Researcher: The target is a response regulatory domain-containing protein from unclassified Acidobacteriota, possibly just one domain of it: MEPRPTLLVAEPEPLQALSVRKLVLETGKFNVLTAHSTREGVDIFHLFPNITAAILVGESEIDCDKVASAIKGATDKAPVIYLHASIGGRCTRADHDLSSHEPEALLELVRSLFGDPRQIESPSKCA

The starting binder is a nanobody, numbered sequentially rather than by an antibody scheme: QVQLQESGGGLVQAGGSLRLSCAVSGITVSTYSLYWYRQAPGKQRELVAIITLSGETIYADSAKGRFTISRDNTKNTVYLQMDNLKPEDTAVYYCNAYRGDDDYWGQGTQVTVSS

Backbone model:
């Protein structure tokens, strides 16, 4: 049985310790590692360099280009998805750019890139 | 004014356990990313464990399954429970609290694991 894809999500700390993006992605059966600062993002990536993708929200605690540079410096196999929060936000190292206000569009992009993990939940007894 | 003070280190035989504490004053630990690092003589400082801002714990491969990072918000204290210790765990252990421009370090506590 193949393991679920693991996504690194770097986003500001949610007010009630609930991340809408983490919830949506985990409902879609992706594993999520959550970082809430540039340093957490870089440090978690170094501990888990085999992530499937990184999802970086462009808000005050998260410098997308710094996290993306750490990832791109170590591997070319983990795409970087930038979620822009405001007008003029940029991440030059990102491979994709979506609005941070559309978490369902994020789930659809991740499925299109990596497949739908719910399709593999069928029991292994058929093989 | 911000102070991180590690304690609980010492000499222990291989296979033994130690619990490190990091007493923190001047900040509230629940609002910081919390780290344990270690540095053996002649080696670079290495990350051992993280508690993220959301409370998730993440471990280096060398620590996974043997060490447990935790915090007690009422005591404003960070812990590292170290079980099944090996001589290669011998190092000075540092706690670190980080948020934005704030990067606070303790002075470290020595852990020595004899064979």
């Amino acid at each position: 049985m193949e393991p679920r894809p693991t996504l690194l999500v770097a986003e500001p700390e949610p007010l009630q310790a609930l991340s809408v993006r983490k919830l949506v992605l985990e409902t879609g059966k992706f594993n999520v590692l959550t970082a809430h600062s540039t340093r957490e993002g870089v440090d978690i990536f170094h501990l888990f360099p085999n992530i499937t993708a990184a999802i970086l929200v462009g808000e005050s605690e998260i410098d997308c280009d710094k996290v993306a540079s750490a990832i791109k410096g170590a591997t070319d196999k983990a795409p970087v998805i930038y979620l822009h929060a405001s007008i003029g936000g940029r991440c030059t190292r990102a491979d994709h750019d979506l609005s941070s206000h559309e978490p369902e569009a994020l789930l659809e992009l991740v499925r299109s890139l990596f497949g739908d993990p719910r399709q593999i939940e069928s029991p292994s007894k058929c093989a | 004014q911000v102070q991180l003070q590690e304690s609980g280190g010492g000499l222990v035989q291989a296979g033994g356990s130690l619990r490190l504490s990091c007493a923190v004053s001047g900040i509230t630990v629940s609002t910081y990313s919390l780290y344990w690092y270690r540095q053996a003589p002649g080696k670079q400082r290495e990350l051992v464990a993280i508690i993220t801002l959301s409370g998730e714990t993440i471990y280096a491969d060398s620590a996974k399954g043997r060490f447990t990072i935790s915090r007690d918000n009422t005591k404003n204290t960070v812990y590292l429970q170290m079980d099944n210790l090996k001589p290669e765990d011998t190092a000075v252990y540092y706690c670190n609290a980080y948020r934005g421009d704030d990067d606070y370090w303790g002075q470290g506590t020595q852990v020595t694991v004899s064979s």

Where do they meet?

Modeller: The structures are computed, and every outcome is a judgement of those modelled interfaces, not a measurement. The nanobody covers the target's helical Arg39, Glu40, Asp43, Ile44 and Leu47, with CDR2 extending toward its Lys22, Thr34 and His36. The binder's Tyr37, Asn96 and Asp103 make polar contacts with Arg39. This design is the current lead.

Researcher: What happens in the binder with leucine in place of Ser33, valine in place of Leu53, tryptophan in place of Tyr59 and phenylalanine in place of Tyr98?

Modeller: A large predicted loss, with no reliable placement on the target. Leucine cannot reproduce the side-chain hydrogen bond from CDR1's Ser33 to the target's Glu40, but four simultaneous edits obscure the cause.

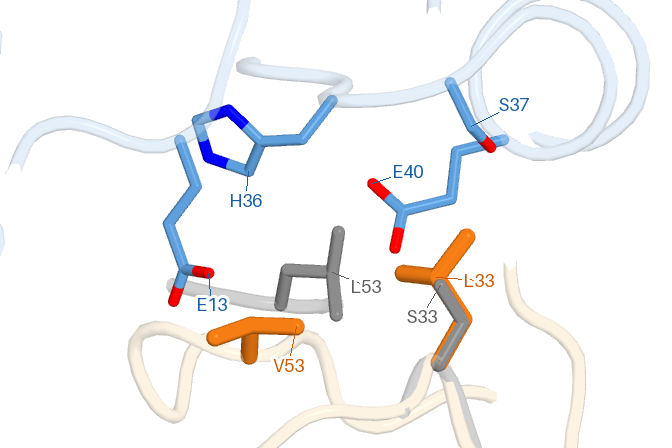
Valine 53 and leucine 33 are overlaid on the earlier pose near the target's Glu13, His36 and Glu40, with old side chains gray, new ones orange and target residues blue. Throughout, dashed lines are the polar contacts of just the one model drawn; the text counts only contacts that most of the models share.

Researcher: And histidine in place of Ser54, in CDR2?

Modeller: That brings a large predicted loss. Serine hydrogen-bonds to the target's His36, whereas the variant has no dependable pose. A rigid ring may not fit that bond's geometry.

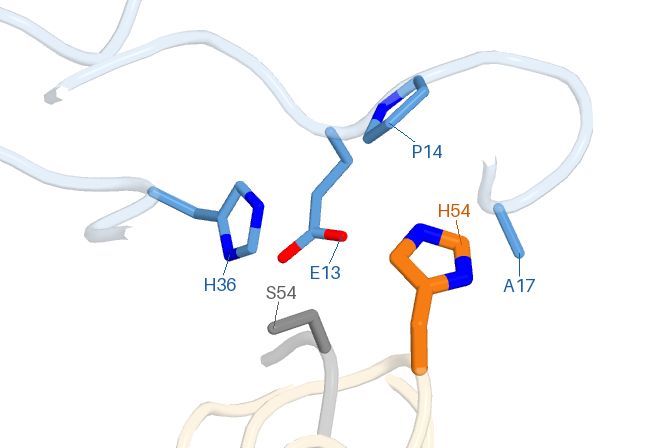
Histidine 54 appears with the target's Glu13, Pro14, Ala17 and His36.

Researcher: Asparagine in place of Ser54?

Modeller: Again the predicted loss is large, and the docking uncertain. Asparagine can form hydrogen bonds, so polarity alone seems insufficient beside the target's His36.

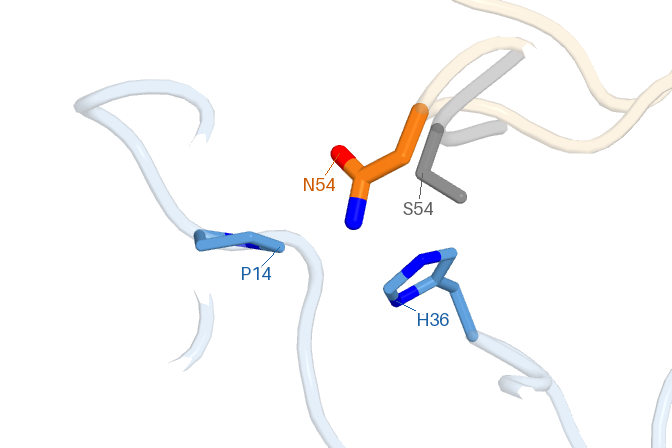
Asparagine 54 is shown with the target's Pro14 and His36.

Researcher: What about histidine in place of Leu53?

Modeller: The design suffers a large predicted loss. This CDR2 leucine rests against the target's Glu13 and His36, and its backbone bonds to Glu40. A flat, polar ring may fill that space poorly, though no trustworthy pose confirms it.

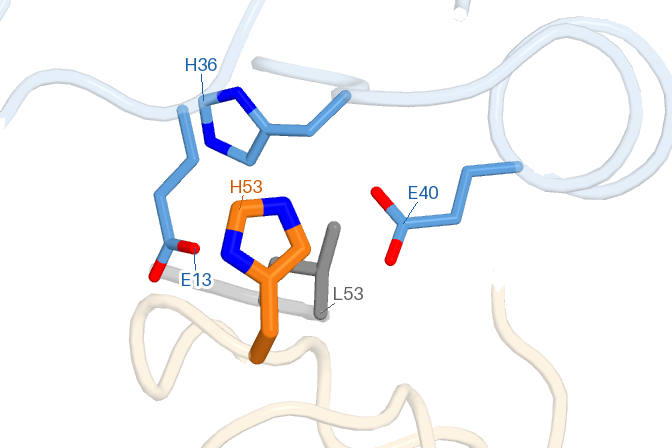
Histidine 53 is overlaid on the earlier pose beside the target's Glu13, His36 and Glu40.

Researcher: Take lysine in place of Ser33, leucine in place of Ile50, serine in place of Glu56 and glutamine in place of Tyr98.

Modeller: Together they give a large predicted loss and no settled pose. Serine cannot keep Glu56's salt bridge to the target's Lys22, and the side chains touching its Glu40, Leu47 and Arg39 change too, so blame cannot be assigned.

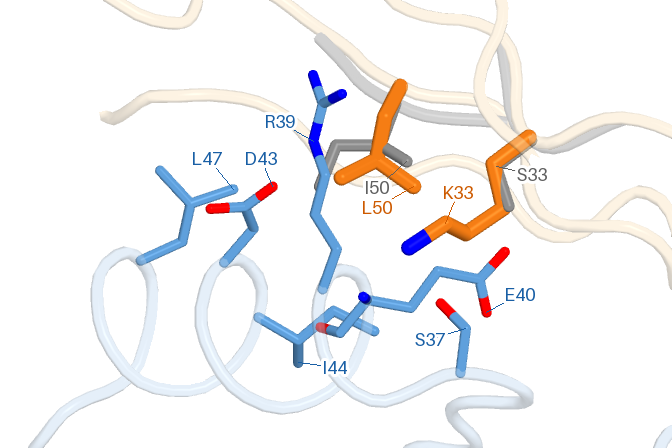
Lysine 33 and leucine 50 are overlaid on the earlier pose near the target's Glu40, Asp43 and Leu47.

Researcher: Threonine in place of Glu56, alone?

Modeller: A predicted loss, with the placement in doubt. This CDR2 glutamate reaches the target's Lys22 and the backbone of its Thr34. Threonine may be too short to span the gap.

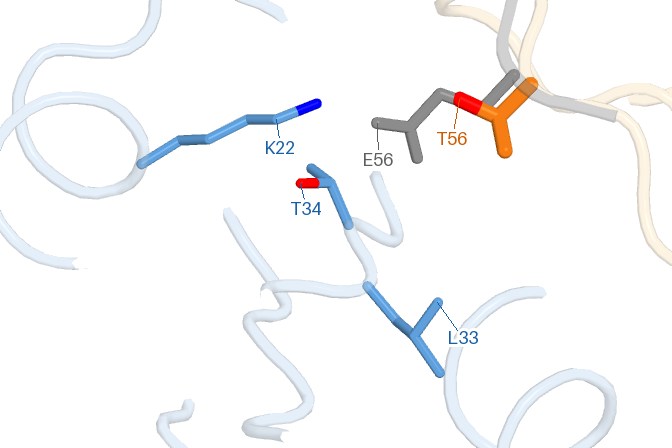
Threonine 56 appears with the target's Lys22, Leu33 and Thr34.

Researcher: How about leucine in place of Ile50, phenylalanine in place of Leu53, leucine in place of Glu56 and tryptophan in place of Tyr59?

Modeller: The predicted loss is large, and no convincing complex forms. Leucine 56 has no polar tip for the target's Lys22 or Thr34, although the other CDR2 edits could matter as much.

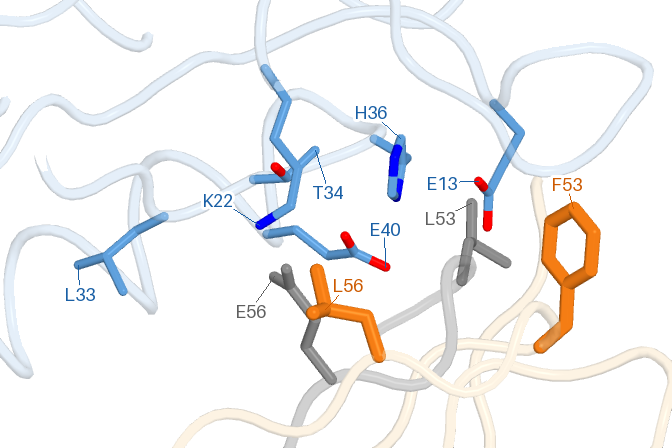
Phenylalanine 53 and leucine 56 are shown with the target's Lys22, Thr34 and His36.

Researcher: Alanine in place of Ser33, leucine in place of Tyr35, valine in place of Ser54 and phenylalanine in place of Gly100?

Modeller: This set also yields a large predicted loss, without a credible pose. It strips the hydroxyls that bond to the target's Glu40, Asp43 and His36, which plausibly hurts, but no edit is isolated.

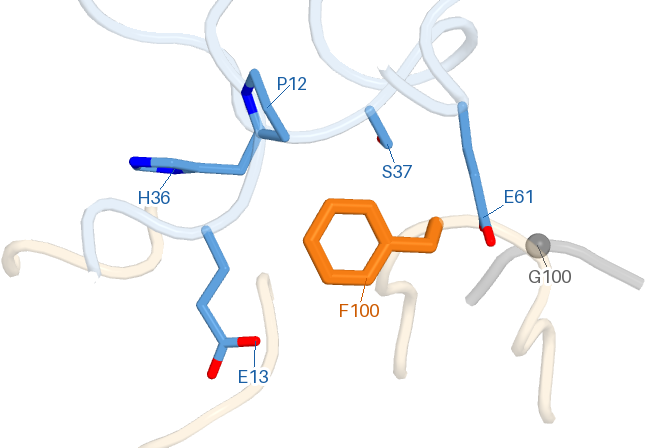
Phenylalanine 100 appears with the target's Glu13, His36 and Glu61.

Researcher: Consider phenylalanine in place of Leu53, isoleucine in place of Ser54, valine in place of Ile58 and leucine in place of Gly100.

Modeller: The result is a large predicted loss. Position 54 gives up its hydroxyl, and valine shortens the CDR2 side chain lying against the target's Ile44 and Phe48. With the pose unresolved, these are only possible causes.

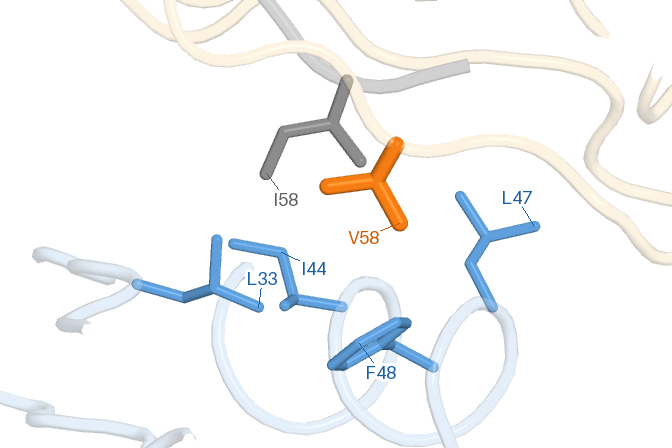
Valine 58 is shown with the target's Leu33, Ile44, Leu47 and Phe48.

Researcher: Asparagine in place of Thr52?

Modeller: It comes out as a predicted loss. This CDR2 threonine leans on the target's Glu40. The variant docks uncertainly, perhaps because there is little room for an amide.

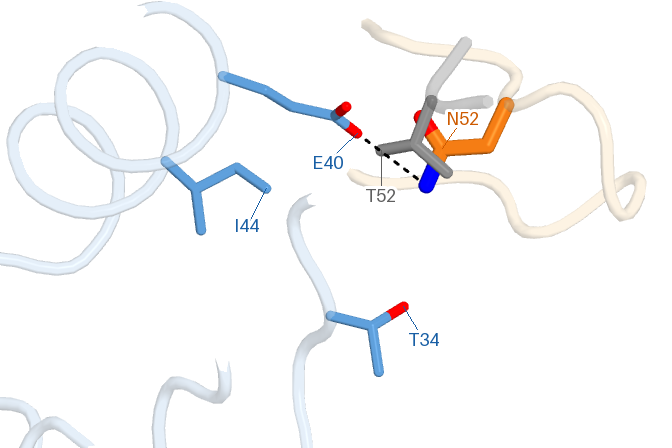
Asparagine 52 appears with the target's Thr34, Glu40 and Ile44.

Researcher: Glutamate in place of Ser54?

Modeller: A predicted gain, making this the current lead. Glutamate keeps the hydrogen bond to the target's His36 and also touches its Lys22 and Thr34. A long, flexible chain may reach where histidine and asparagine cannot. The binder's Ile50 and Glu56 pick up packing with the target's Ile44 and Leu33, respectively, while Tyr35 leaves Arg39, and Thr52 and Leu53 loosen from Glu40.

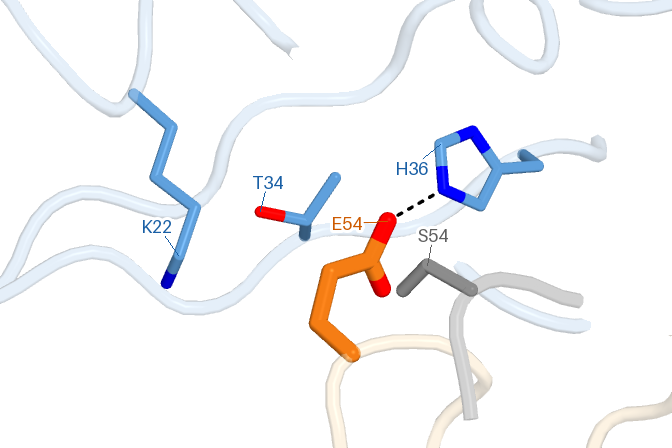
Glutamate 54 is shown with the target's Lys22, Thr34 and His36.

Researcher: From there, histidine in place of Tyr35, serine in place of Glu54, serine in place of Ile58 and glutamine in place of Tyr98?

Modeller: That design shows a large predicted loss and no clear pose. Serine 54 works in the starting design, so the reversal probably explains only part. Disturbing Tyr35's bond to the target's Asp43, or Ile58's hydrophobic contact with its Ile44 and Leu47, may contribute.

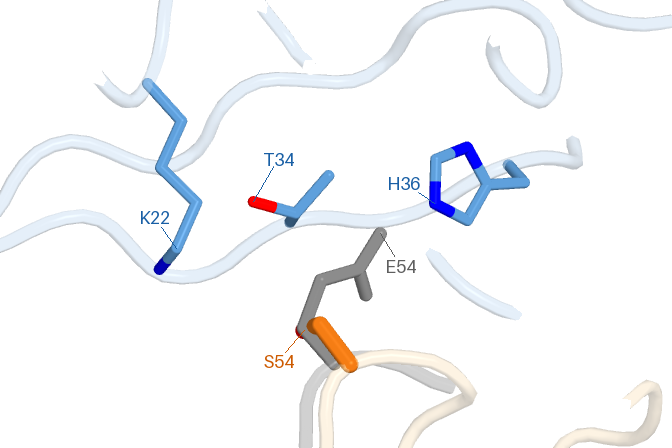
Serine 54 is overlaid on the earlier pose beside the target's Lys22, Thr34 and His36.

Researcher: Phenylalanine in place of Leu53, by itself?

Modeller: It causes a large predicted loss and leaves the placement unreliable. Leucine sits against the target's His36. Since histidine also fares badly here, the space seems unsuited to rings, polar or not.

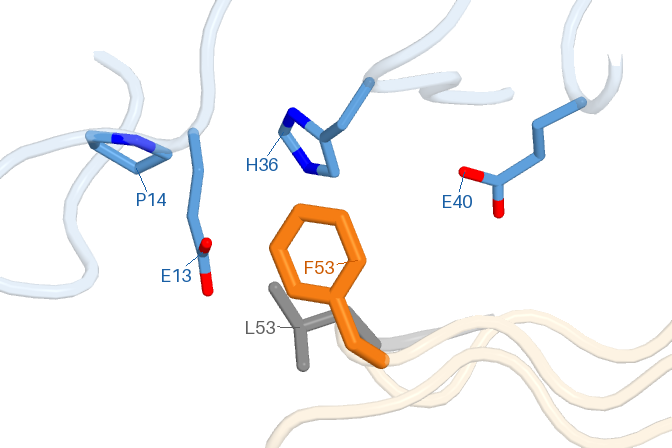
Phenylalanine 53 is overlaid on the earlier pose near the target's Glu13, Pro14 and His36.

Researcher: Valine in place of Ser33, leucine in place of Ile50, valine in place of Thr52 and aspartate in place of Glu54?

Modeller: A large predicted loss follows, with no firm pose. The hydroxyl facing the target's Glu40 disappears and the acid facing its His36 shortens, but the effects cannot be separated.

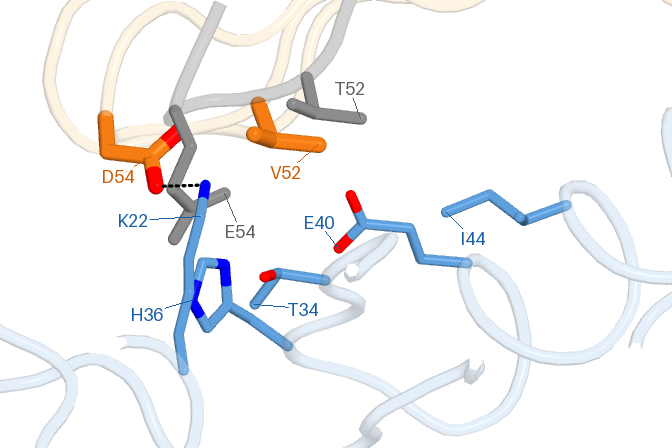
Aspartate 54 and valine 52 appear with the target's Thr34, His36 and Glu40.

Researcher: Glutamine in place of Glu56?

Modeller: The predicted gain is large, and this becomes the current lead. Glutamate pairs with the target's Lys22 but also lies near its negative Glu26. Glutamine trades that salt bridge for hydrogen bonds to the target's Arg21 and the backbone of Val32 and Thr34, still touching Leu33. Unlike threonine it keeps the reach, and its neutral amide probably relieves repulsion while adding a donor. The binder's Glu54 shifts from Lys22 to Arg21, and Tyr35 regains Arg39.

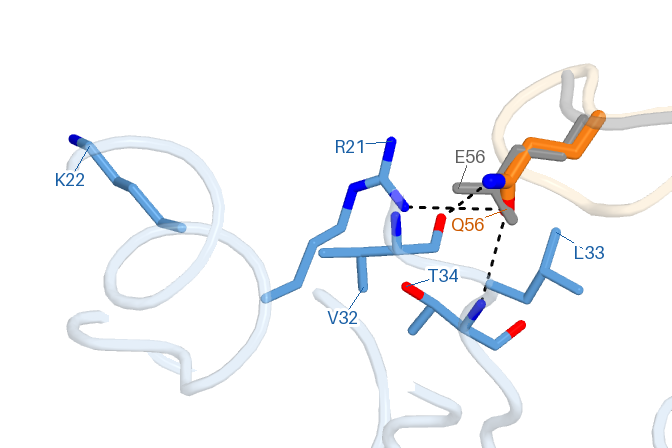
Glutamine 56 is shown with the target's Arg21, Lys22, Val32, Leu33 and Thr34.

Researcher: Now aspartate in place of Glu54?

Modeller: A large predicted loss. One carbon shorter, aspartate loses the bond to the target's His36 and only grazes it and Thr34, so charge apparently needs the proper reach. The binder's Gln56 also loses its bond to Val32, although Leu53's backbone regains Glu40.

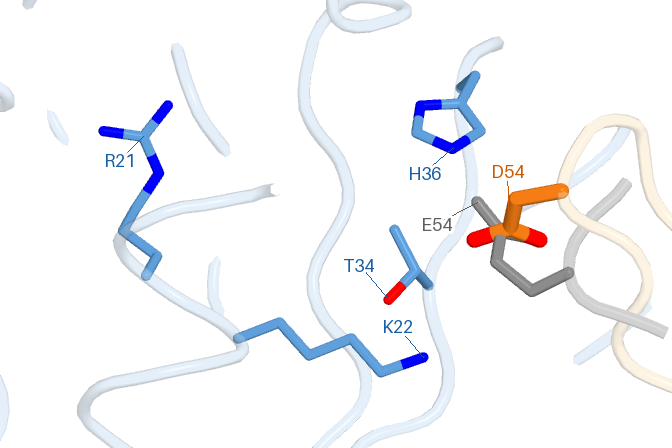
Aspartate 54 appears with the target's Arg21, Lys22, Thr34 and His36.

Researcher: And methionine in place of Leu34, glycine in place of Thr52, leucine in place of Tyr98 and histidine in place of Gly100?

Modeller: They produce a predicted gain, and the current lead takes all four. In CDR3, leucine 98 touches the target's Glu40 as well as Arg39, and histidine 100 rests on Glu61, which glycine only brushes. Position 52 stays marginal, and binder position 34 makes no lasting contact. Glu54 adds a bond to the target's Thr34 but leaves Arg21 and nears the like-charged Glu11, while Tyr35 and Ile50 lose some packing. Broader CDR3 contact may help, but no single edit earns the credit.

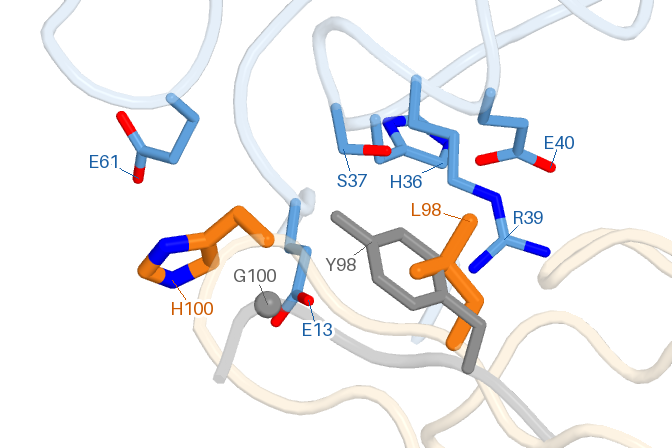
Leucine 98 and histidine 100 are shown with the target's Arg39, Glu40 and Glu61.

Researcher: Which design is best overall?

Modeller: That one, a large predicted gain over the start, with a confidently modelled interface. It carries Met34, Gly52, Glu54, Gln56, Leu98 and His100: QVQLQESGGGLVQAGGSLRLSCAVSGITVSTYSMYWYRQAPGKQRELVAIIGLEGQTIYADSAKGRFTISRDNTKNTVYLQMDNLKPEDTAVYYCNALRHDDDYWGQGTQVTVSS

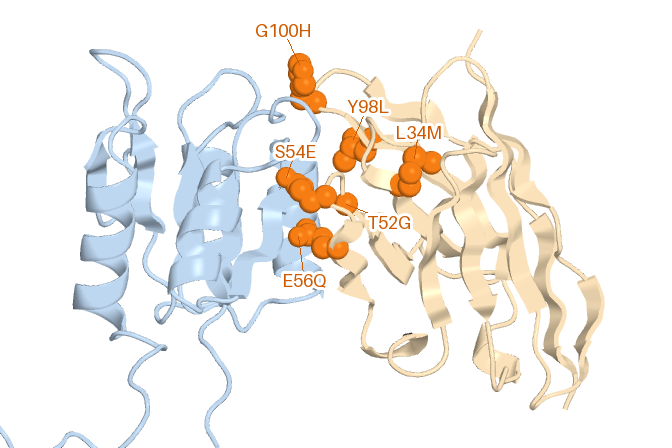
The whole final complex shows the target in pale blue, the binder in pale orange and the changed side chains as orange spheres.

Researcher: What does this target want from a binder?

Modeller: The predictions favor leucine at binder position 53 against the target's His36, glutamate at 54 bonding to His36 and Thr34, and a long, neutral amide at 56 along the Thr34 strand. These preferences rest on single edits.

The best model also keeps polar partners for the charged helix: Ser33 for Glu40, Tyr35 for Asp43, and Tyr37, Asn96 and Asp103 for Arg39. The binder's Leu47, Ile50 and Ile58 cover the hydrophobic patch around the target's Leu47. In CDR3, Leu98 and His100 supply packing, and Arg99 forms a salt bridge with the target's Glu13. None of these positions is varied alone.

The predictions disfavor rings at 53, histidine, asparagine or aspartate at 54, threonine at 56 and asparagine at 52. Around the target's His36 and Thr34, side-chain length and shape appear to matter as much as charge.